# Designing a nanobody against TusB

A lone tryptophan ends the chain of the target, the sulfurtransferase complex subunit TusB from Nitrospirota. The site considered here includes this residue, the strand leading up to it and a neighbouring helix.

Target sequence: MKRILHILKRKDDAGAVEVIRAQAESNEVTVLLIQEAVDLELQGMKAKVVALAEDAKNQKAFHPQIGYKEMLDYILDSETVVTW

Starting nanobody: QVQLQESGGGLVQAGGSLRLSCAASGNIGRIVITGWYRQAPGKERELVASIFSDGTTDYADSVKGRFTISRDNAKNTVYLQMNSLKPEDTAVYYCAALVGDPDAEFPGAPVYTRYWGQGTQVTVSS

Structure prediction before any mutation:
Amino acid sequence: MKRILHILKRKDDAGAVEVIRAQAESNEVTVLLIQEAVDLELQGMKAKVVALAEDAKNQKAFHPQIGYKEMLDYILDSETVVTW
Amino acid sequence: QVQLQESGGGLVQAGGSLRLSCAASGNIGRIVITGWYRQAPGKERELVASIFSDGTTDYADSVKGRFTISRDNAKNTVYLQMNSLKPEDTAVYYCAALVGDPDAEFPGAPVYTRYWGQGTQVTVSS
């Protein structure tokens, strides 16, 4: 099992979501939502989903929020990083 | 492809110093982050220090003030200077590089892959 980090920037990238969902079935996937994607609700995904607090304008309840330090930790601990 | 070769490990008494070297070869122009990781027996691998392509550095709290990461671009080598060594620093130290391939799977969806060296043993005796 590989640790894979997907960074998602846009809220309307359905193709990216489909790829991430498929990879999560056989890998340890984390999804980091940044920029416009922070408000996205990802349902039915076998992945840890987090949002960058600095990009969230309010206290939305869809996914847990993280700071820049934890974002860096995910980047440095992942075997593969994909940026959408 | 990037290849990484560590050197500089060994046995040292507590309070001593070592300098680890990580020489990179291959497609080194696409390296965005180089880091040192360590794994002690029975523990998970942990990040020790990292250096970004722009020179920015980051350190684990457990080594701040004692370890320094640096880079010599002419030699394509990243160093870890380890001072004031403690027995709990005993581990296999690995060099790793995060390498960009923005066209690997999807145009416009850059992919970065981490490549690892083989590791070098550091043993700190009391």

Numbering is sequential along each chain, not by an antibody scheme. All structures and outcomes here come from computational prediction, with nothing measured at the bench.

Initially, the binder's CDR3 loop runs along the target strand from Glu79 to Trp84, while CDR1, CDR2 and framework residues meet the target helix around Leu72 and Leu76. Each mutant is made from, and compared with, the best design so far, called the current lead.

Mutant 1. Here F52M sharply lowers predicted binding. The binder's Phe52, in CDR2, rests against target Leu72, and with methionine there is no reliable model of the complex. A flexible chain may be a poor substitute for a flat, rigid ring on this helix.

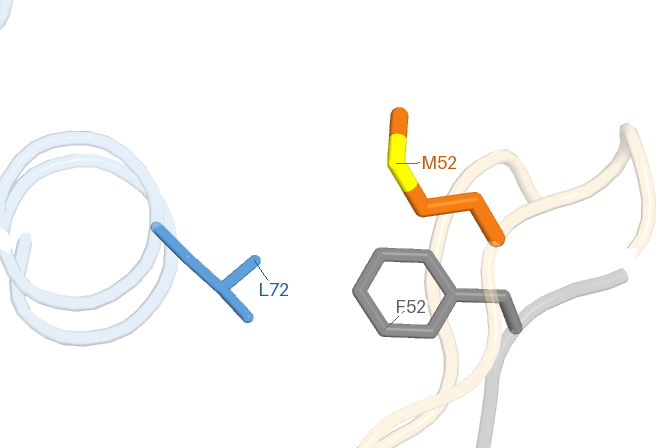
F52M beside target Leu72, with the old side chain gray, the new one orange and target residues blue. Throughout, dashed lines are the polar contacts of just the one model drawn; the discussion ignores those that don't recur across predictions.

Mutant 2. In the Y59I, F106L, T113P, R114V variant, the binder's predicted hold is far weaker. Binder Tyr59 and Thr113 only graze the target, but Phe106 covers target Val19 and Trp84, and the binder's Arg114 side chain hydrogen-bonds to the target backbone at Ile75 and Ser78. Losing either could matter, though no dependable pose emerges and the four mutations cannot be separated.

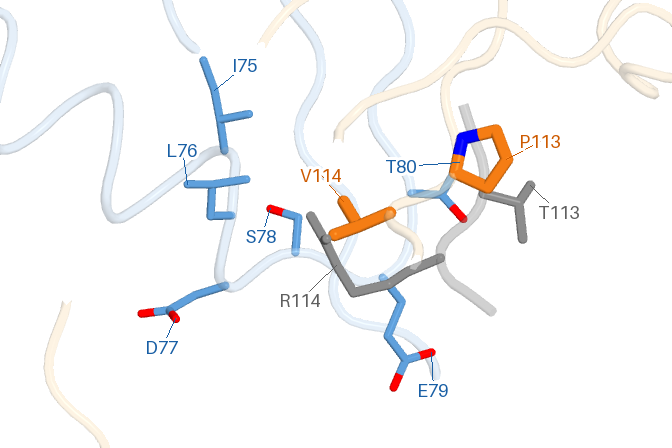
R114V and T113P beside target residues Ile75 to Thr80.

Mutant 3. With F106V in place, the target is predicted to be engaged far worse than by the current lead. This isolates the CDR3 ring lying on target Val19 and Trp84. The mutant's placement is uncertain, but valine is probably too short to span those hydrophobic side chains.

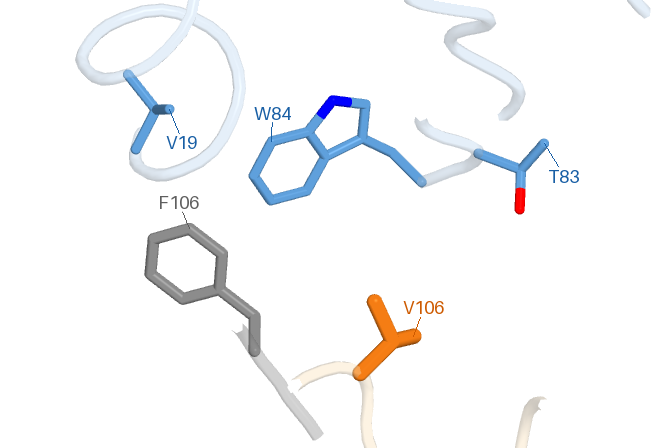
F106V laid onto the earlier pose, with target Val19, Thr83 and Trp84.

Mutant 4. The mutations under evaluation are D103G, A109G, P110T and T113R, and the result is a much tighter predicted binder that becomes the current lead. Within CDR3, position 103 has no lasting contact either way, Gly109 sits more lightly on target Trp84 than alanine does, and Arg113 brushes target Glu79 and Thr80. Binder Thr110 keeps the backbone hydrogen bond to target Thr83, while Phe106 now also reaches target Gln23. Removing proline and adding glycines may let the loop settle better, but no single mutation can take the credit.

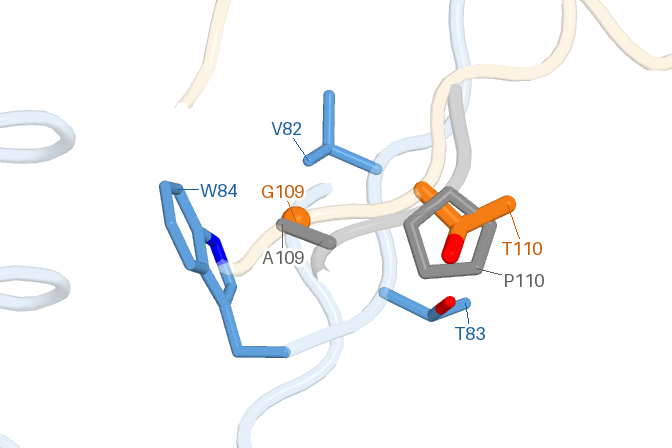
P110T and A109G beside target Val82, Thr83 and Trp84.

Mutant 5. The F52P, L98F, F106D, Y112F variant's predicted engagement fades sharply. Binder Pro52 still meets target Leu72, and Phe98 adds target Ile75, but Phe112 keeps only its backbone bond to target Val81. Binder Asp106 leaves the patch around target Trp84, and Ile33 and Leu47 lose target Leu76. A charge facing that greasy patch is a plausible cause among several.

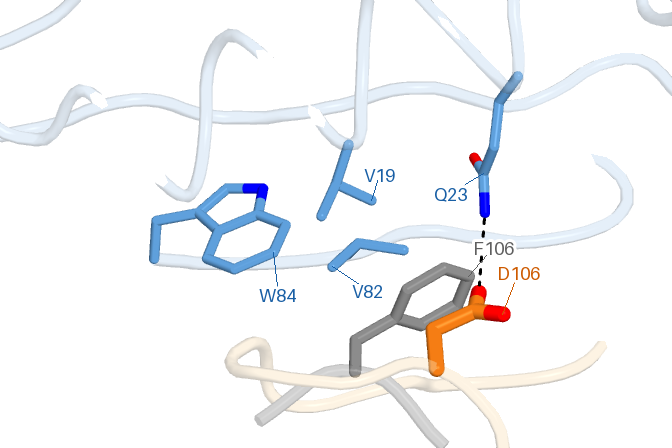
F106D with target Val19, Gln23, Val82 and Trp84.

Mutant 6. Here F52Y, T110S, Y112I and R114W together greatly lower predicted binding. No trustworthy pose results, so only the old contacts offer clues. Tryptophan is unlikely to reproduce binder Arg114's hydrogen bonds to the backbone of target Ile75, Leu76 and Ser78, and Y112I removes a ring from target Val81.

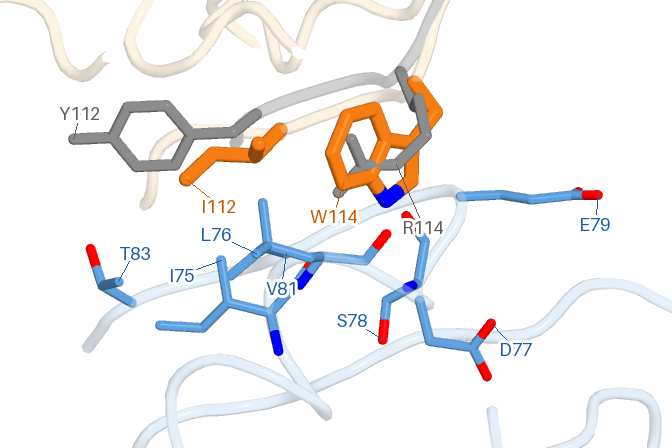
R114W and Y112I laid onto the earlier pose, with target Ile75 to Glu79, Val81 and Thr83.

Mutant 7. In the L98I, T110H variant, the modelled hold is weaker. Binder His110 preserves the backbone bond to target Thr83, while CDR3 residue 98 shifts from target Val81 to Ile75 and Leu76. Binder Val111 also loses target Val82. Looser packing along the strand may outweigh a new salt bridge from binder Arg45 to target Asp77.

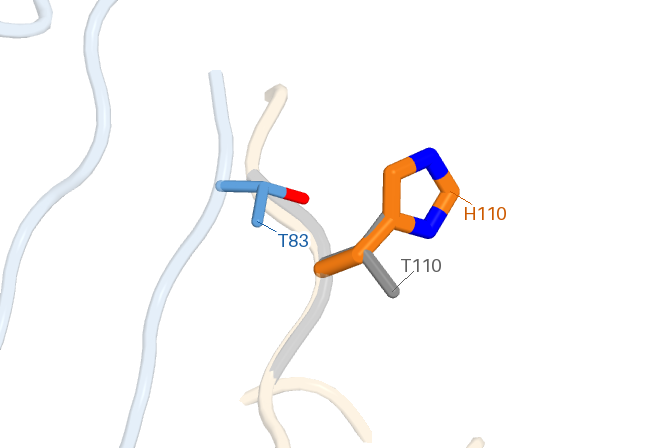
T110H beside target Thr83.

Mutant 8. With D58N, L98F, G109T and Y112S in place, computed engagement is far worse. Neutral Asn58 gives up the binder's salt bridge to target Lys69, and both Phe98 and Ser112 lack their predecessors' packing on target Val81. New contacts, including binder Thr109 against target Val82 and Trp84, apparently do not compensate.

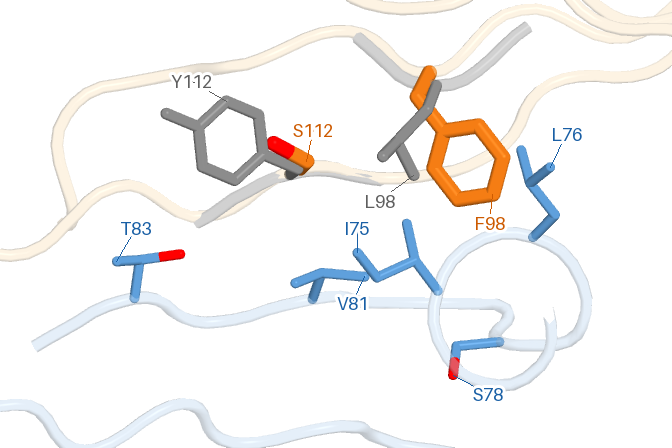
Y112S and L98F with target Ile75, Leu76, Ser78, Val81 and Thr83.

Mutant 9. Now D58W is evaluated, and it gives a tighter predicted binder, the new current lead. This CDR2 position trades its salt bridge with target Lys69 for packing against Tyr68, Lys69 and Leu72, and binder Leu47 also gains target Leu72. Covering the helix with a broad indole ring is probably worth more than an ion pair that competes with water.

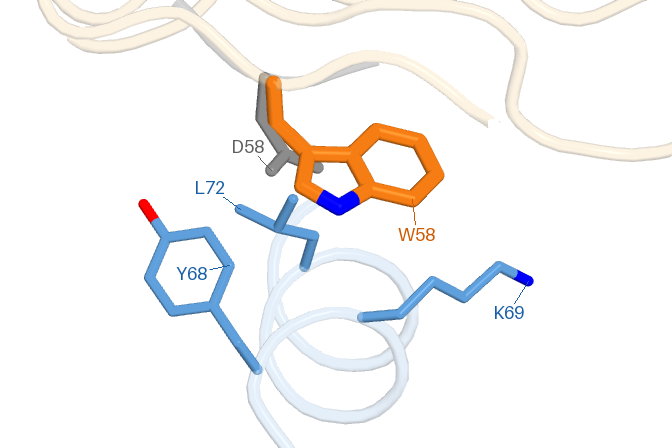
D58W with target Tyr68, Lys69 and Leu72, the old binder laid onto the new pose.

Mutant 10. The V32L, V99I variant's predicted engagement intensifies, and both mutations are carried forward. Binder Leu32, in CDR1, just reaches target Ile75, Val81 and Thr83, while Ile99 makes no persistent contact. Binder Phe52 gains target Met71 and Ile75, so the benefit may be indirect, through better seating of the loops.

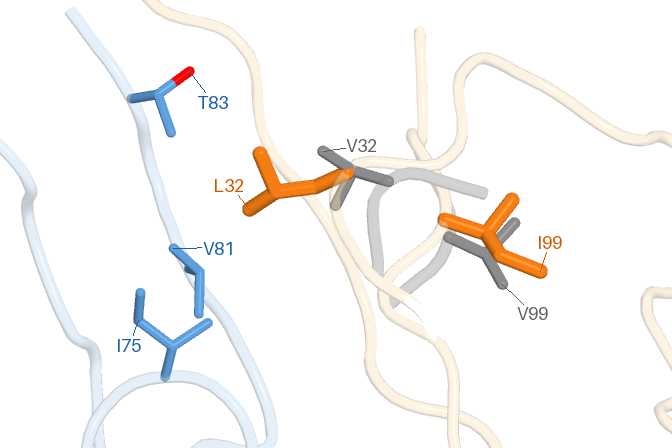
V32L and V99I with target Ile75, Val81 and Thr83.

Mutant 11. Here I33F lowers predicted binding substantially. The binder's Ile33 leans on target Leu76, and phenylalanine keeps that contact while adding Leu72 and Ile75. The contacts do not explain the loss, although the larger ring may crowd the interface.

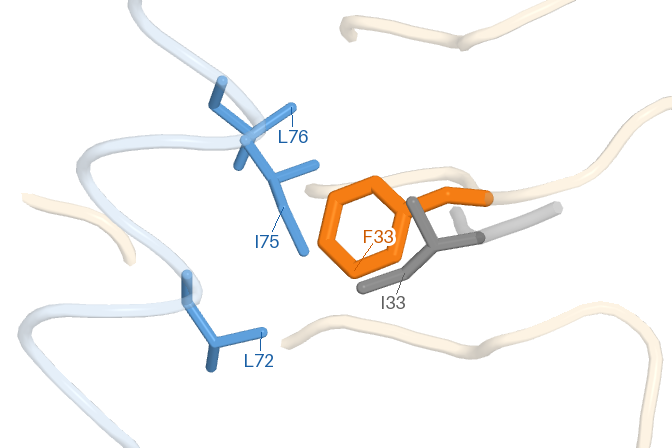
I33F beside target Leu72, Ile75 and Leu76.

Mutant 12. In the S50W, R113T variant, the expected hold is much weaker. Binder Trp50 presses on target Leu72 and Leu76, which serine only skims, but Trp58 loses target Tyr68. Binder Thr113 also lacks arginine's hydrogen bond to target Thr80. Crowding in CDR2, the missing bond or both could be responsible.

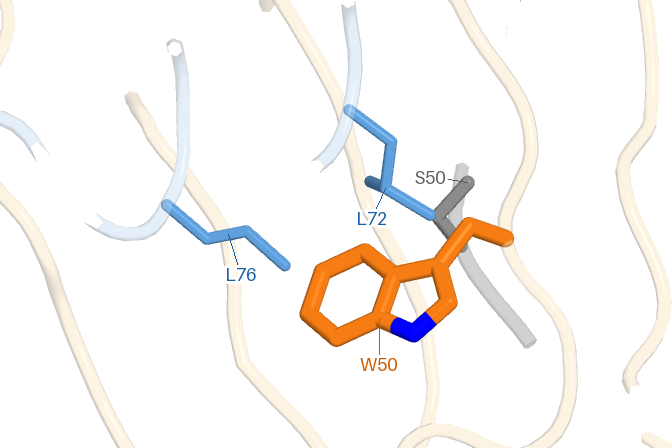
S50W beside target Leu72 and Leu76.

Mutant 13. With L32E, G35P, L98Y and G108H in place, the target is predicted to be engaged far worse. Binder Tyr98 gains hydrogen bonds to the backbone of target Ile75, Leu76 and Ser78, and His108 bonds to target Asp13. However, binder Glu32 makes no stable contact, Ile33 loses target Leu76, and Arg114 loses its bond to target Asp77. The new polar groups may cost more to strip of water than their bonds repay, and proline may distort the binder.

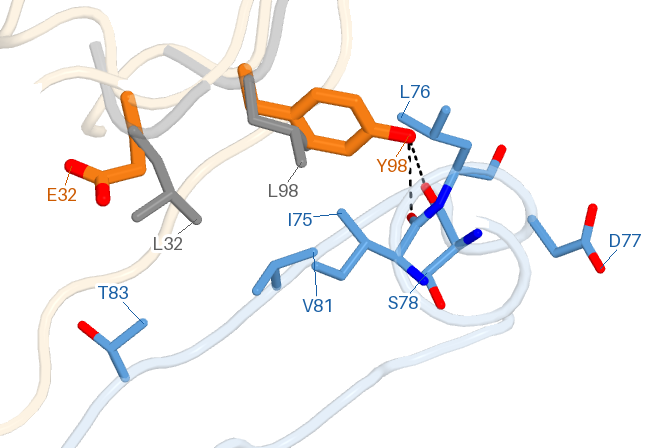
L98Y and L32E with target Ile75 to Ser78, Val81 and Thr83.

Mutant 14. Under evaluation are W58N, P102R, F106I and T110Q, which yield a much looser predicted binder. Binder Asn58 loses target Tyr68 and Lys69, and Ile106 loses target Val19. Binder Arg102 has no settled contact, and Gln110 retains the backbone bond to target Thr83. The loss of two aromatic surfaces seems the likeliest explanation.

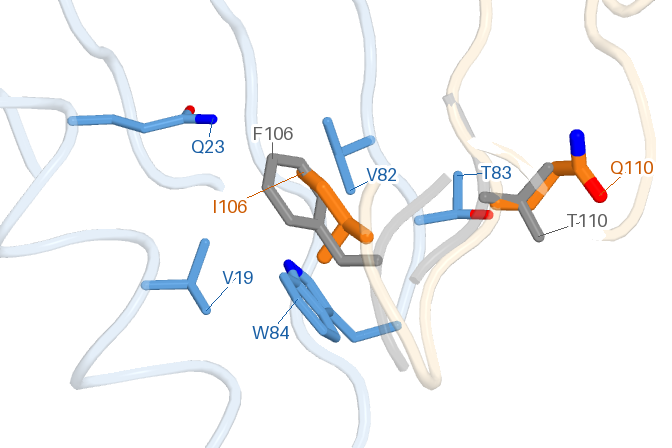
F106I and T110Q with target Val19, Gln23 and Val82 to Trp84.

Mutant 15. The Y112E variant's predicted engagement fades. Binder Glu112 keeps the backbone bond to target Val81 but loses the ring's packing on Val81 and Thr83. Backbone pairing thus appears to be only part of this position's contribution, and a carboxylate is a poor partner for valine.

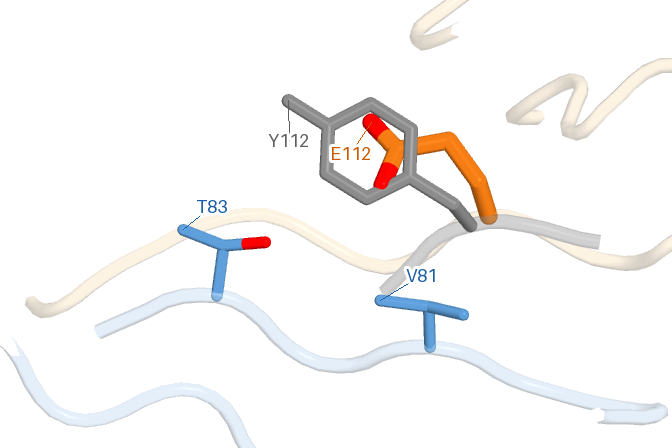
Y112E beside target Val81 and Thr83.

Mutant 16. Here G35R, F106L, G108K and Y112N sharply lower predicted binding. The complex cannot be modelled with confidence. The binder loses its rings at 106 and 112, and a long, charged arginine replaces a glycine next to target Leu76, any of which might disrupt the fit.

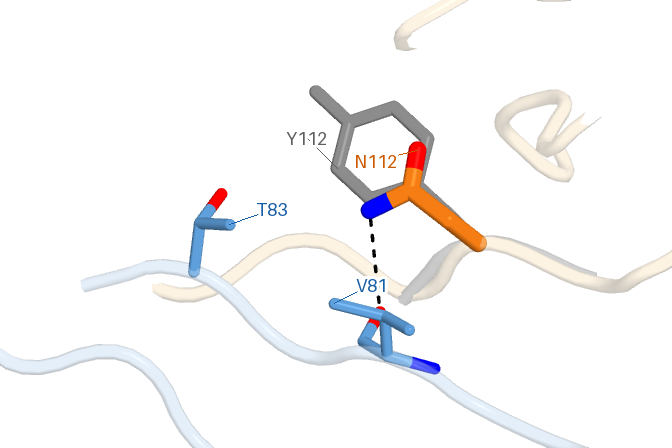
Y112N beside target Val81 and Thr83.

Mutant 17. In the R113G variant, the predicted hold is weaker. Binder Arg113 hydrogen-bonds to target Thr80, despite lying near the like charge of target Lys2, whereas glycine only grazes target Glu79. The lost bond and a floppier backbone probably outweigh any relief from repulsion.

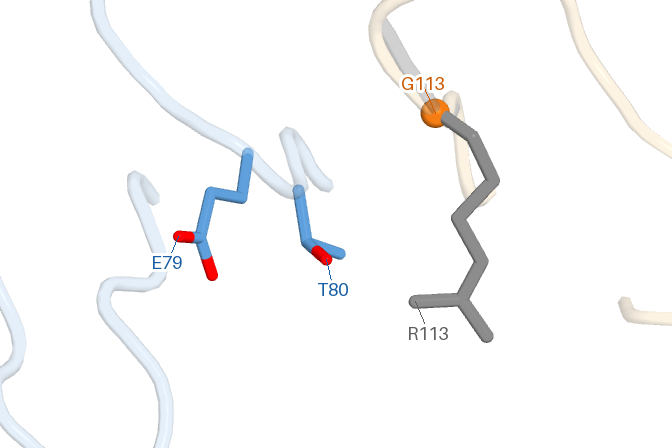
R113G beside target Glu79 and Thr80.

The best design overall is mutant 10, which carries V32L, D58W, V99I, D103G, A109G, P110T and T113R. Its interface is modelled with confidence, and its predicted binding is far better than the starting nanobody's.

Final sequence: QVQLQESGGGLVQAGGSLRLSCAASGNIGRILITGWYRQAPGKERELVASIFSDGTTWYADSVKGRFTISRDNAKNTVYLQMNSLKPEDTAVYYCAALIGDPGAEFPGGTVYRRYWGQGTQVTVSS

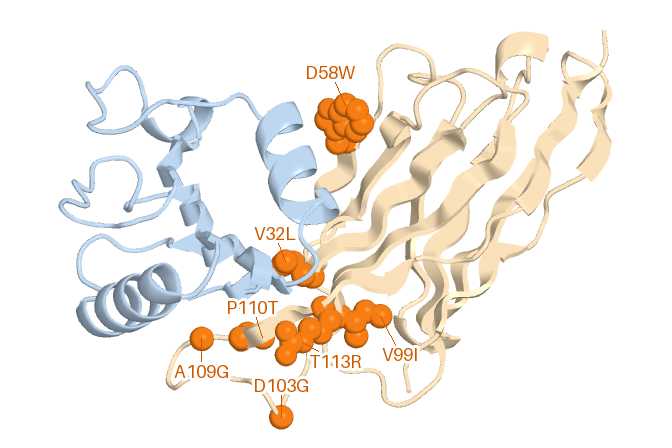
The whole final complex, with the target pale blue, the binder pale orange and side chains that differ from the start as orange spheres.

The predictions favor a binder that pairs with TusB's last strand and covers the hydrophobic surface beside it. Binder positions 110, 112 and 114 make backbone hydrogen bonds to target Thr83, Val81 and Glu79. Around these, the preferred side chains are phenylalanine at 106 for target Val19, Val82 and Trp84, tyrosine at 112 for target Val81, and arginine at 113 for target Thr80. Binder Arg114 bonds to the end of the target helix, though it is never tested alone.

On that helix, the predictions favor aromatic rings at binder positions 52 and 58 around target Leu72, with medium-sized aliphatic side chains at 33, 47 and 98 around target Ile75 and Leu76. They argue against removing the rings at 52, 106 or 112, putting charges against the hydrophobic patches, or adding bulk near target Leu76, even when that bulk makes new contacts.